# An antibody Fv against a helical face of a DUF2249 protein

The target, a DUF2249 domain-containing protein from Hyphomicrobiales: MTEAVTTERVLDVREIPPYQRHEIIPRLFDRLEPGQSMQIVVDHDPRPLRQFFASVHGEDCEWSYLEQGPDVWRVRLRRAA

The starting Fv: VH: QVQLKESGPGLVAPSQSLSITCTVSGFSLRWYNVNWVRQPPGKGLEWLGMILLKGKKNYNSALKSRLSISKDNSKSQVFLKMNSLHTDDTARYYCAREVILVMDYWGQGTTLTVSS VL: DIQMTQSPASLSASVGETVTITCRASGNVDDFLAWYQQKQGKSPQLLVYYASNLADGVPSRFSGSGSGTQYSLKINSLQPEDFGSYYCQHSYVTPYTFGGGTKLEIK

Structure prediction before any mutation:
Amino acid sequence: MTEAVTTERVLDVREIPPYQRHEIIPRLFDRLEPGQSMQIVVDHDPRPLRQFFASVHGEDCEWSYLEQGPDVWRVRLRRAA
Amino acid sequence: QVQLKESGPGLVAPSQSLSITCTVSGFSLRWYNVNWVRQPPGKGLEWLGMILLKGKKNYNSALKSRLSISKDNSKSQVFLKMNSLHTDDTARYYCAREVILVMDYWGQGTTLTVSS
Amino acid sequence: DIQMTQSPASLSASVGETVTITCRASGNVDDFLAWYQQKQGKSPQLLVYYASNLADGVPSRFSGSGSGTQYSLKINSLQPEDFGSYYCQHSYVTPYTFGGGTKLEIK
């Protein structure tokens, strides 16, 4: 069993106001060690967040869709480096 | 309360350099990107560049050779420097906080006049 | 770089009218487009983000729409406080760019 599987946090932001998501998600990602990941669960395709992570972290963040709607969207963010 | 405030020299001679400081409060520069925008008198907005929360910079392509953006997280300050000033650089200069690709809070701006 | 072409450059309208301002991008900006309002002598303020979402406190008479390379801001039933300048701006890729602006004046 990998460390990423046993310690992976799932953050459901559907009940969190959009402004507060910006406060929480980047900070939780920054606490990940290389090789670790987290998931976010949201009610729409989080394309702006994807672009934000690509801009800020580039190749250090691996973005994977685990579930693609229509009601539930799930994304894994993995800290590569 | 989220606030940004620009401070600069006001009047500068051509060929000299500009240094403007954006002092922020109510949020940490560690977690937000900051953008710089200017507006010449009576004209539109022009994006100058940005500094990302981890320190990476992006600049307006036409001005890149003359611009430098930096910050000091511990002082809550972002710095804009521009070299080789000419009269066309006369403008109001703003800093703005970015929330996921959107500038949600703007400073009041500071006016730079480039004149001999 | 992606350029934003905003039209019209100026617009005269009366209170109660409906107006539409448009922006065309030189390449796809994938809804990463914001609208800013700037009243005379003031800093710009966020009005619409991600093409169609109203910022907090913005009246419902404002609406943003569009996709790809074509975007619009519609203002229904103009109020006296709506006169000023409006700018679109994309944030799809750096460098970001603003449209040239639309000055909305009372008729």

The site spanned two largely helical stretches of the target, P18 to D30 and R47 to H57. CDR-H3 lay against H22, P48, L49, Q51 and F52, flanked by CDR-H1 at E23, R27 and D30, CDR-H2 around V56, and the light chain around R47.

All structures and binding effects here were computed, and none was measured. Numbering is sequential along each chain. Binder residues are marked heavy or light; unmarked residues are the target's. Each trial was built on and compared with the incumbent, the best design so far.

## CDR-H3, CDR-H1 and the neighbouring light chain

Trial 1 combined heavy I100Q, heavy L101I and light Y50W, and was predicted to impair binding severely. Heavy I100 had nestled against H22, P48, L49 and F52, with the other two residues touching P48. A polar amide may suit that mostly hydrophobic patch poorly, but the variant had no reliable pose to inspect.

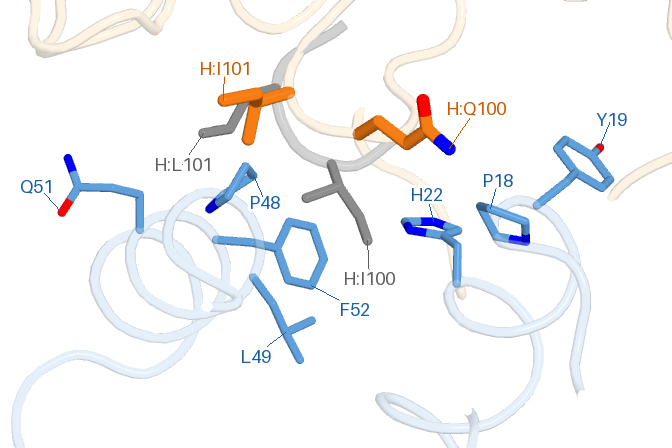
Heavy I100Q and L101I laid onto the incumbent's pose near H22, P48 and F52, with old side chains gray, new ones orange and target residues blue. Throughout, dashed lines are the polar contacts of just the one model drawn; the text follows the consensus of the predictions, so the two can differ.

Heavy W31Y and Y32A, in trial 2, diminished predicted binding. The new tyrosine kept tryptophan's contacts with R27 and D30, but alanine gave up packing on H22 and a hydrogen bond to E23. Salt bridges appeared from heavy K54 to D60 and heavy R97 to E23, apparently without compensating.

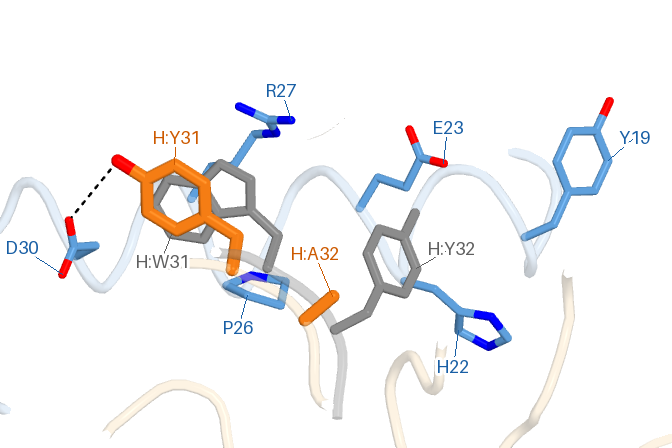
Heavy W31Y and Y32A beside H22, E23, R27 and D30.

In trial 3, heavy R30T with light Y96R was predicted to impair binding greatly. Heavy R30 had only grazed D30, and light Y96 had no steady contact, so the old contacts do not explain why no dependable pose emerged.

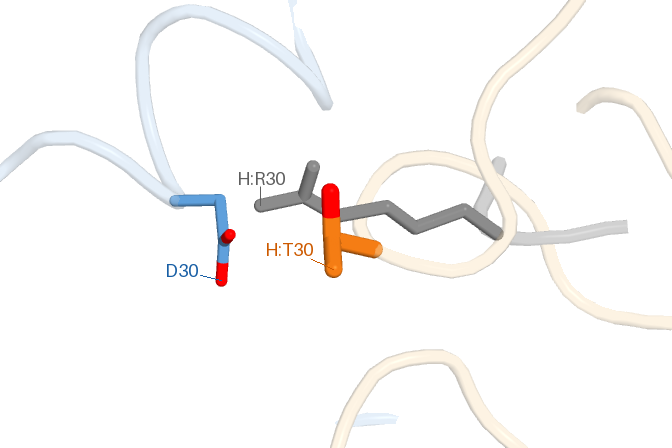
Heavy R30T beside the target's D30.

Trial 4 brought heavy V99Y, heavy D104E and light D31W, and predicted binding diminished sharply. Heavy V99 had touched H22, light D31 had paired with R47, and heavy D104 had no steady contact. The pose was uncertain, leaving crowding by the new rings only a possibility.

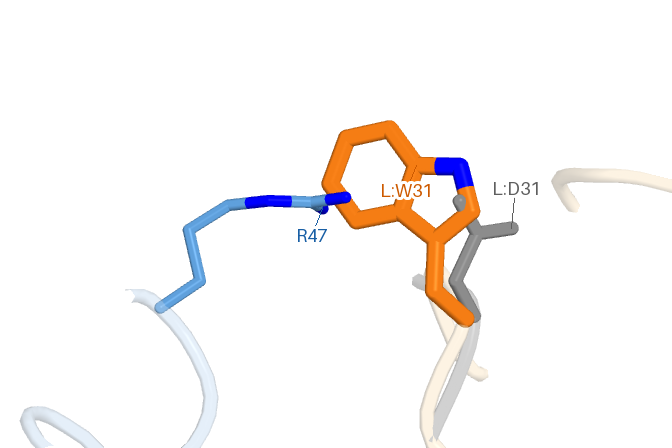
Light D31W laid onto the incumbent's pose beside R47.

Heavy Y32L and light D31R were predicted to impair binding in trial 5. Leucine traded H22 and E23 for P26, while arginine forfeited the salt bridge and put like charge near R47. Heavy L53 and I100 also lost F52, although the salt bridges seen in trial 2 returned.

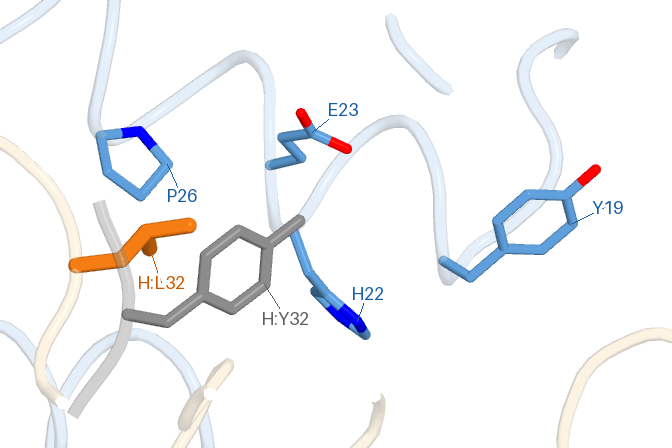
Heavy Y32L with H22, E23 and P26.

For trial 6, heavy Y32S, light F32I and light Y96R together were predicted to improve binding, and became the incumbent. Neither serine nor arginine held the target steadily. Isoleucine kept P48 and Q51 but released R47, which also lost its backbone hydrogen bond with light D30. Heavy L101 gained F52 and light Y92 packed against Q51, so closer seating there may have helped. Light Y96R had also featured in trial 3, so its effect presumably depended on its companions.

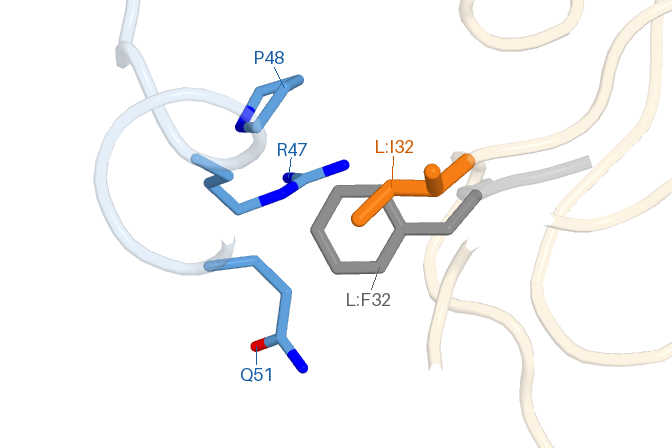
Light F32I beside R47, P48 and Q51.

## CDR-H2 and the surface from P48 to V56

Trial 7 tested heavy S28T, heavy L53V and light Y50F, which were predicted to diminish binding steeply. Heavy S28 had no steady contact, heavy L53 had covered F52 and V56, and light Y50 had rested on P48. Shortening the leucine or removing the hydroxyl could matter, but no trustworthy pose was available to tell.

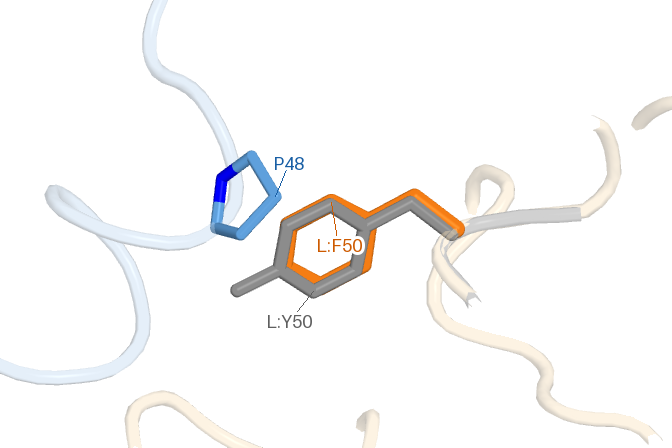
Light Y50F laid onto the incumbent's pose beside P48.

With heavy L101T and light Y92R, trial 8 badly impaired predicted binding. The shorter, polar threonine kept P48 but lost Q51 and F52. Arginine merely brushed Q51, where tyrosine had offered packing and a backbone hydrogen bond. Both changes thus thinned the cover over Q51.

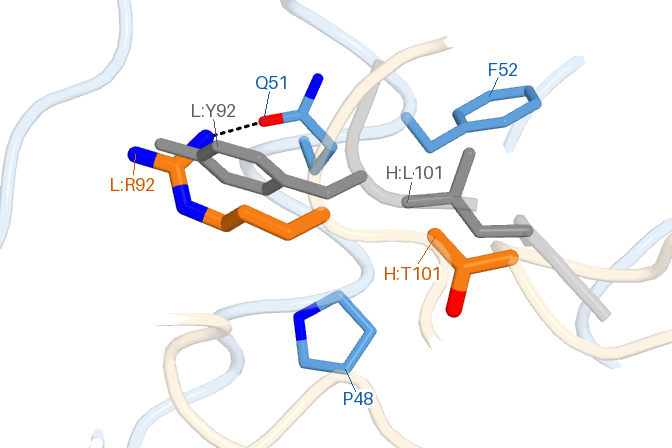
Heavy L101T and light Y92R around P48, Q51 and F52.

Heavy L52H and light D31Q, in trial 9, were predicted to boost binding and were carried forward. Leucine had skimmed S55, and histidine only skimmed S55 and V56; glutamine surrendered the R47 salt bridge. Elsewhere, light D56 reached Y19 and heavy K54 left V56. These contacts do not readily explain the gain.

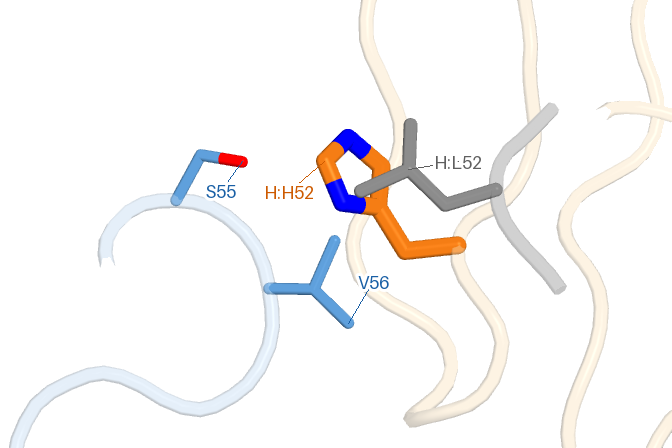
Heavy L52H beside S55 and V56.

Trial 10 paired heavy L101F with light D30W and was predicted to impair binding heavily. No convincing pose resulted. The leucine had fitted against P48, Q51 and F52, where a ring might be too bulky, and tryptophan could not replace the aspartate's remaining salt bridge to R47.

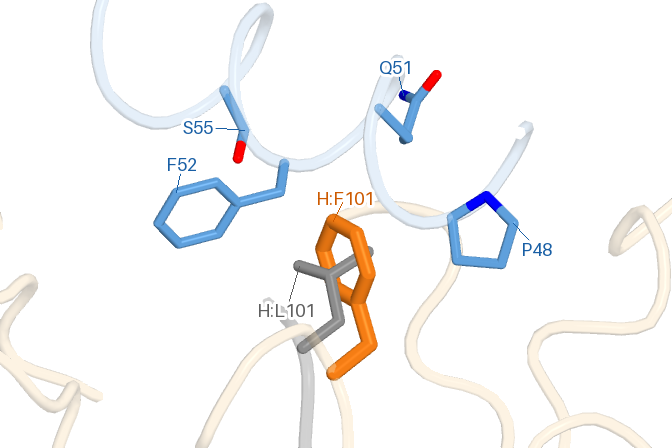
Heavy L101F with P48, Q51, F52 and S55.

## CDR-L2 and the patch between H22 and F52

Light Y50W and D56E greatly diminished predicted binding in trial 11. Tryptophan touched H22 and P48, as tyrosine by then did, but glutamate lost Y19. Across the interface, heavy R30 lost a salt bridge to D30 and heavy W31 lost P26, suggesting that the Fv had shifted.

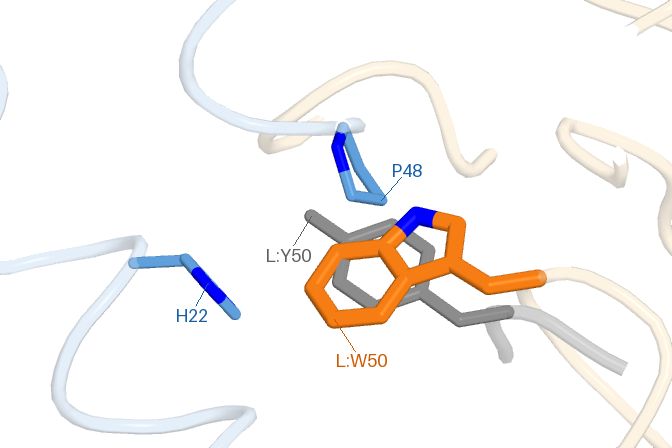
Light Y50W against H22 and P48.

In trial 12, heavy L53I, light Y50W and light D56M were predicted to impair binding severely. Each kept its predecessor's partners: F52 and V56 for isoleucine, H22 and P48 for tryptophan, Y19 for methionine. The contacts leave this loss unexplained.

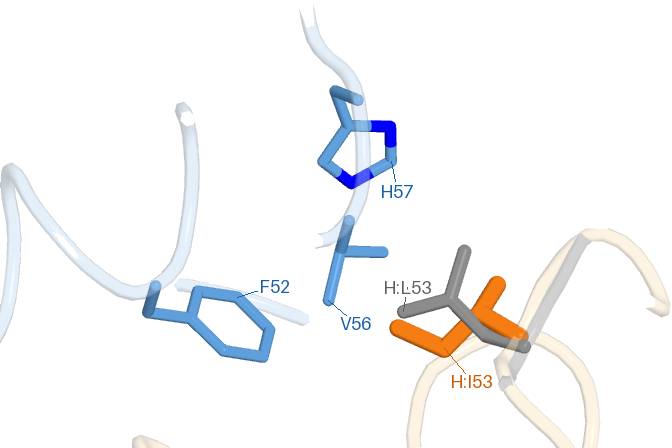
Heavy L53I beside F52, V56 and H57.

Heavy I100W with V102I, trial 13, was predicted to diminish binding drastically. Heavy I100 had sat among H22, P26, L49 and F52, while heavy V102 had no steady contact. An indole may overfill that space, though the pose was too uncertain to confirm it.

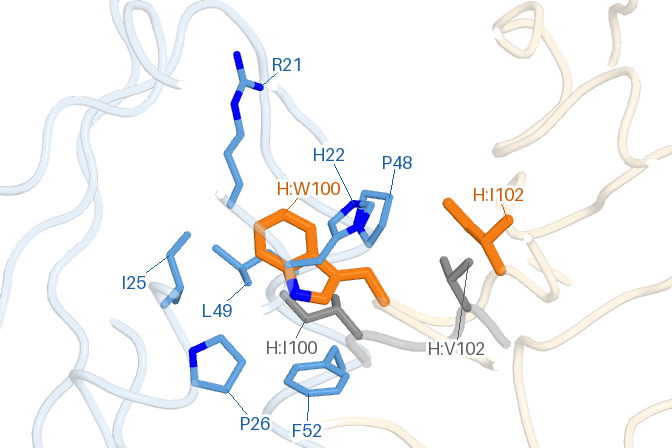
Heavy I100W and V102I near H22, P26, L49 and F52.

Trial 14 introduced heavy L53F, heavy I100M and light D30H; predicted binding was strongly impaired, again without a credible pose. The changes altered both aliphatic side chains touching F52 and removed the charge paired with R47. Hydrophobicity alone may not suffice at heavy 53 and 100.

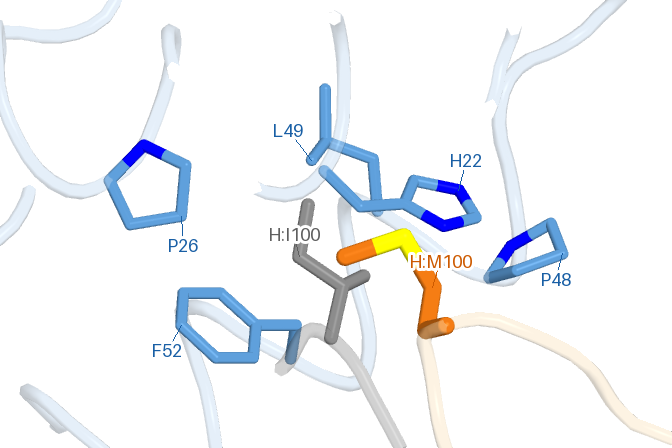
Heavy I100M among H22, P26, P48, L49 and F52.

Heavy L101I and light Y50W returned in trial 15 and were predicted to diminish binding sharply. Isoleucine lost Q51, while tryptophan added P18. CDR-H2 gained contacts at S55 and D30, but the salt bridges from heavy R30 to D30, heavy K54 to D60 and heavy R97 to E23 disappeared. The altered shapes may have displaced the Fv.

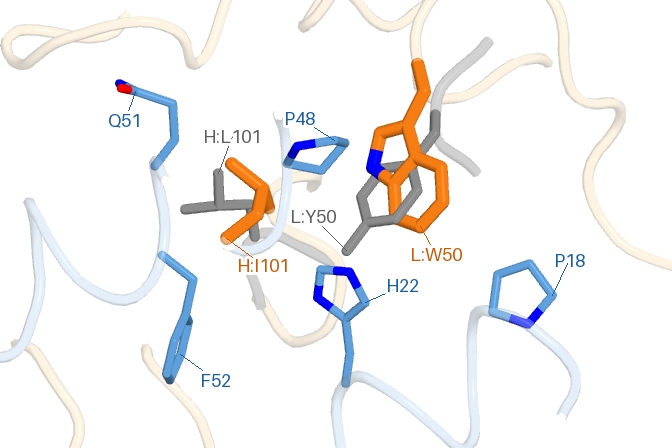
Heavy L101I and light Y50W with P18, H22, P48, Q51 and F52.

## The heavy-chain loops from H22 to D60

Trial 16 combined heavy R30T with the reversion heavy H52L, was predicted to improve binding, and gave the new incumbent. Threonine hydrogen-bonded to D30 in place of arginine's packing and salt bridge. Leucine settled onto V56, which histidine had only grazed, though heavy L53 lost F52 and light I32 lost Q51. Both new residues had appeared in lower-ranked designs, so context probably mattered.

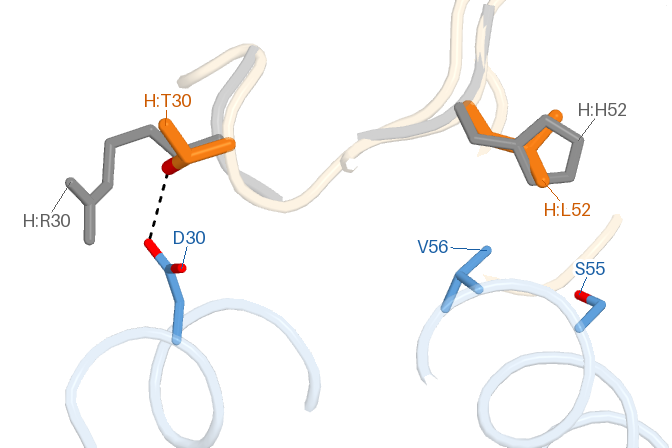
Heavy R30T and H52L with the target's D30, S55 and V56.

Heavy V99T and I100W, in trial 17, were predicted to impair binding greatly. Valine had lain against H22 and E23, and isoleucine had bridged both helical stretches. As with every earlier replacement at either position, no reliable pose emerged.

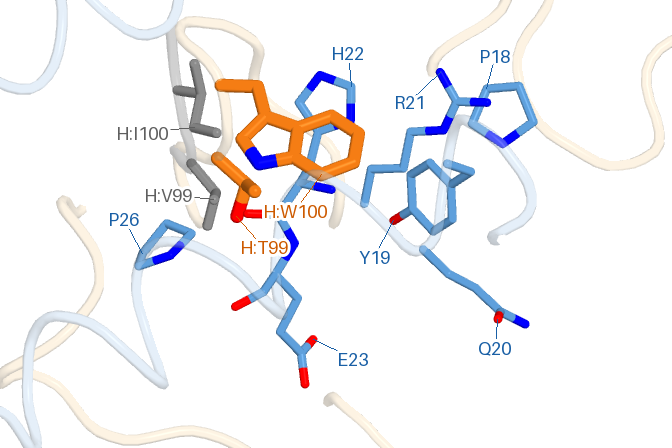
Heavy I100W and V99T laid onto the incumbent's pose near H22, E23 and P26.

In trial 18, heavy K54H and light Y50H markedly diminished predicted binding. The heavy-chain histidine touched V56 instead of forming lysine's salt bridge to D60, and the light-chain one kept P48 but lost H22. New contacts from light Q31 to R47, and from light I32 to P48 and Q51, apparently fell short.

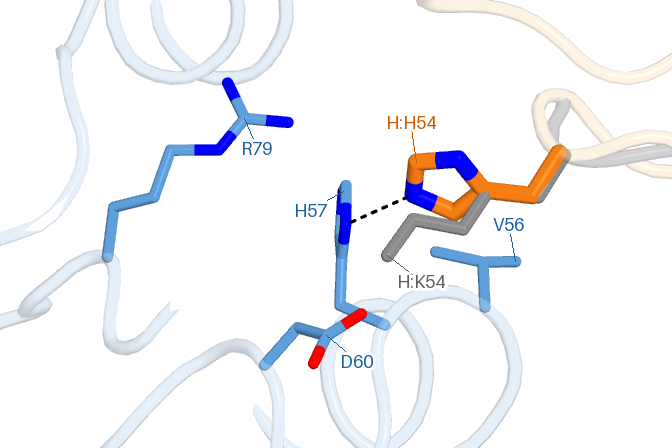
Heavy K54H near V56, H57 and D60.

## What the target wants

The best design came from trial 16: VH: QVQLKESGPGLVAPSQSLSITCTVSGFSLTWSNVNWVRQPPGKGLEWLGMILLKGKKNYNSALKSRLSISKDNSKSQVFLKMNSLHTDDTARYYCAREVILVMDYWGQGTTLTVSS VL: DIQMTQSPASLSASVGETVTITCRASGNVDQILAWYQQKQGKSPQLLVYYASNLADGVPSRFSGSGSGTQYSLKINSLQPEDFGSYYCQHSYVTPRTFGGGTKLEIK

It carried heavy R30T and Y32S with light D31Q, F32I and Y96R. Its modelled interface was confident, and it was predicted to bind far better than the start.

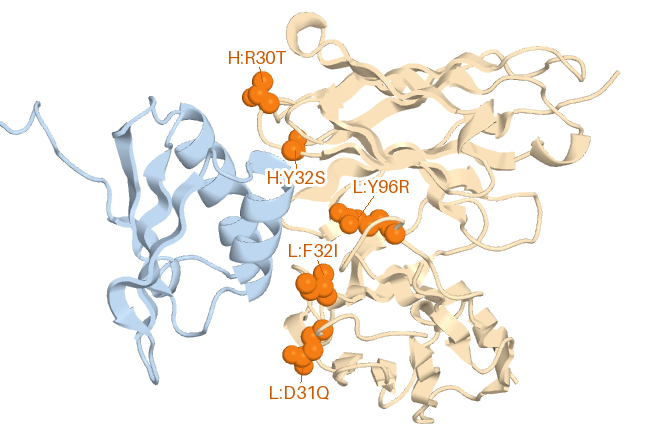
The final complex, target pale blue and binder pale orange, with side chains that differ from the start as orange spheres.

The predictions favor an aliphatic centre: heavy V99 on H22 and E23, heavy I100 among H22, P26, P48, L49 and F52, and heavy L101 on P48, Q51 and F52. Beside it, they favor leucines at heavy 52 and 53 over V56, heavy W31 along E23 to D30, light Y50 on H22 and P48, and light Y92 on Q51.

At the rim, the favored polar pairs were light D30 with R47, heavy K54 with D60, heavy R97 with E23, and heavy T30 with the target's D30. The contacts of heavy Y32 and light D31 were dispensable in some combinations.

The predictions argue against bulkier, polar or even subtly reshaped side chains at heavy 99 to 101, and against replacing heavy L53, light D30 or light Y50. Every trial altering those positions ranked far lower, although none tested a change alone.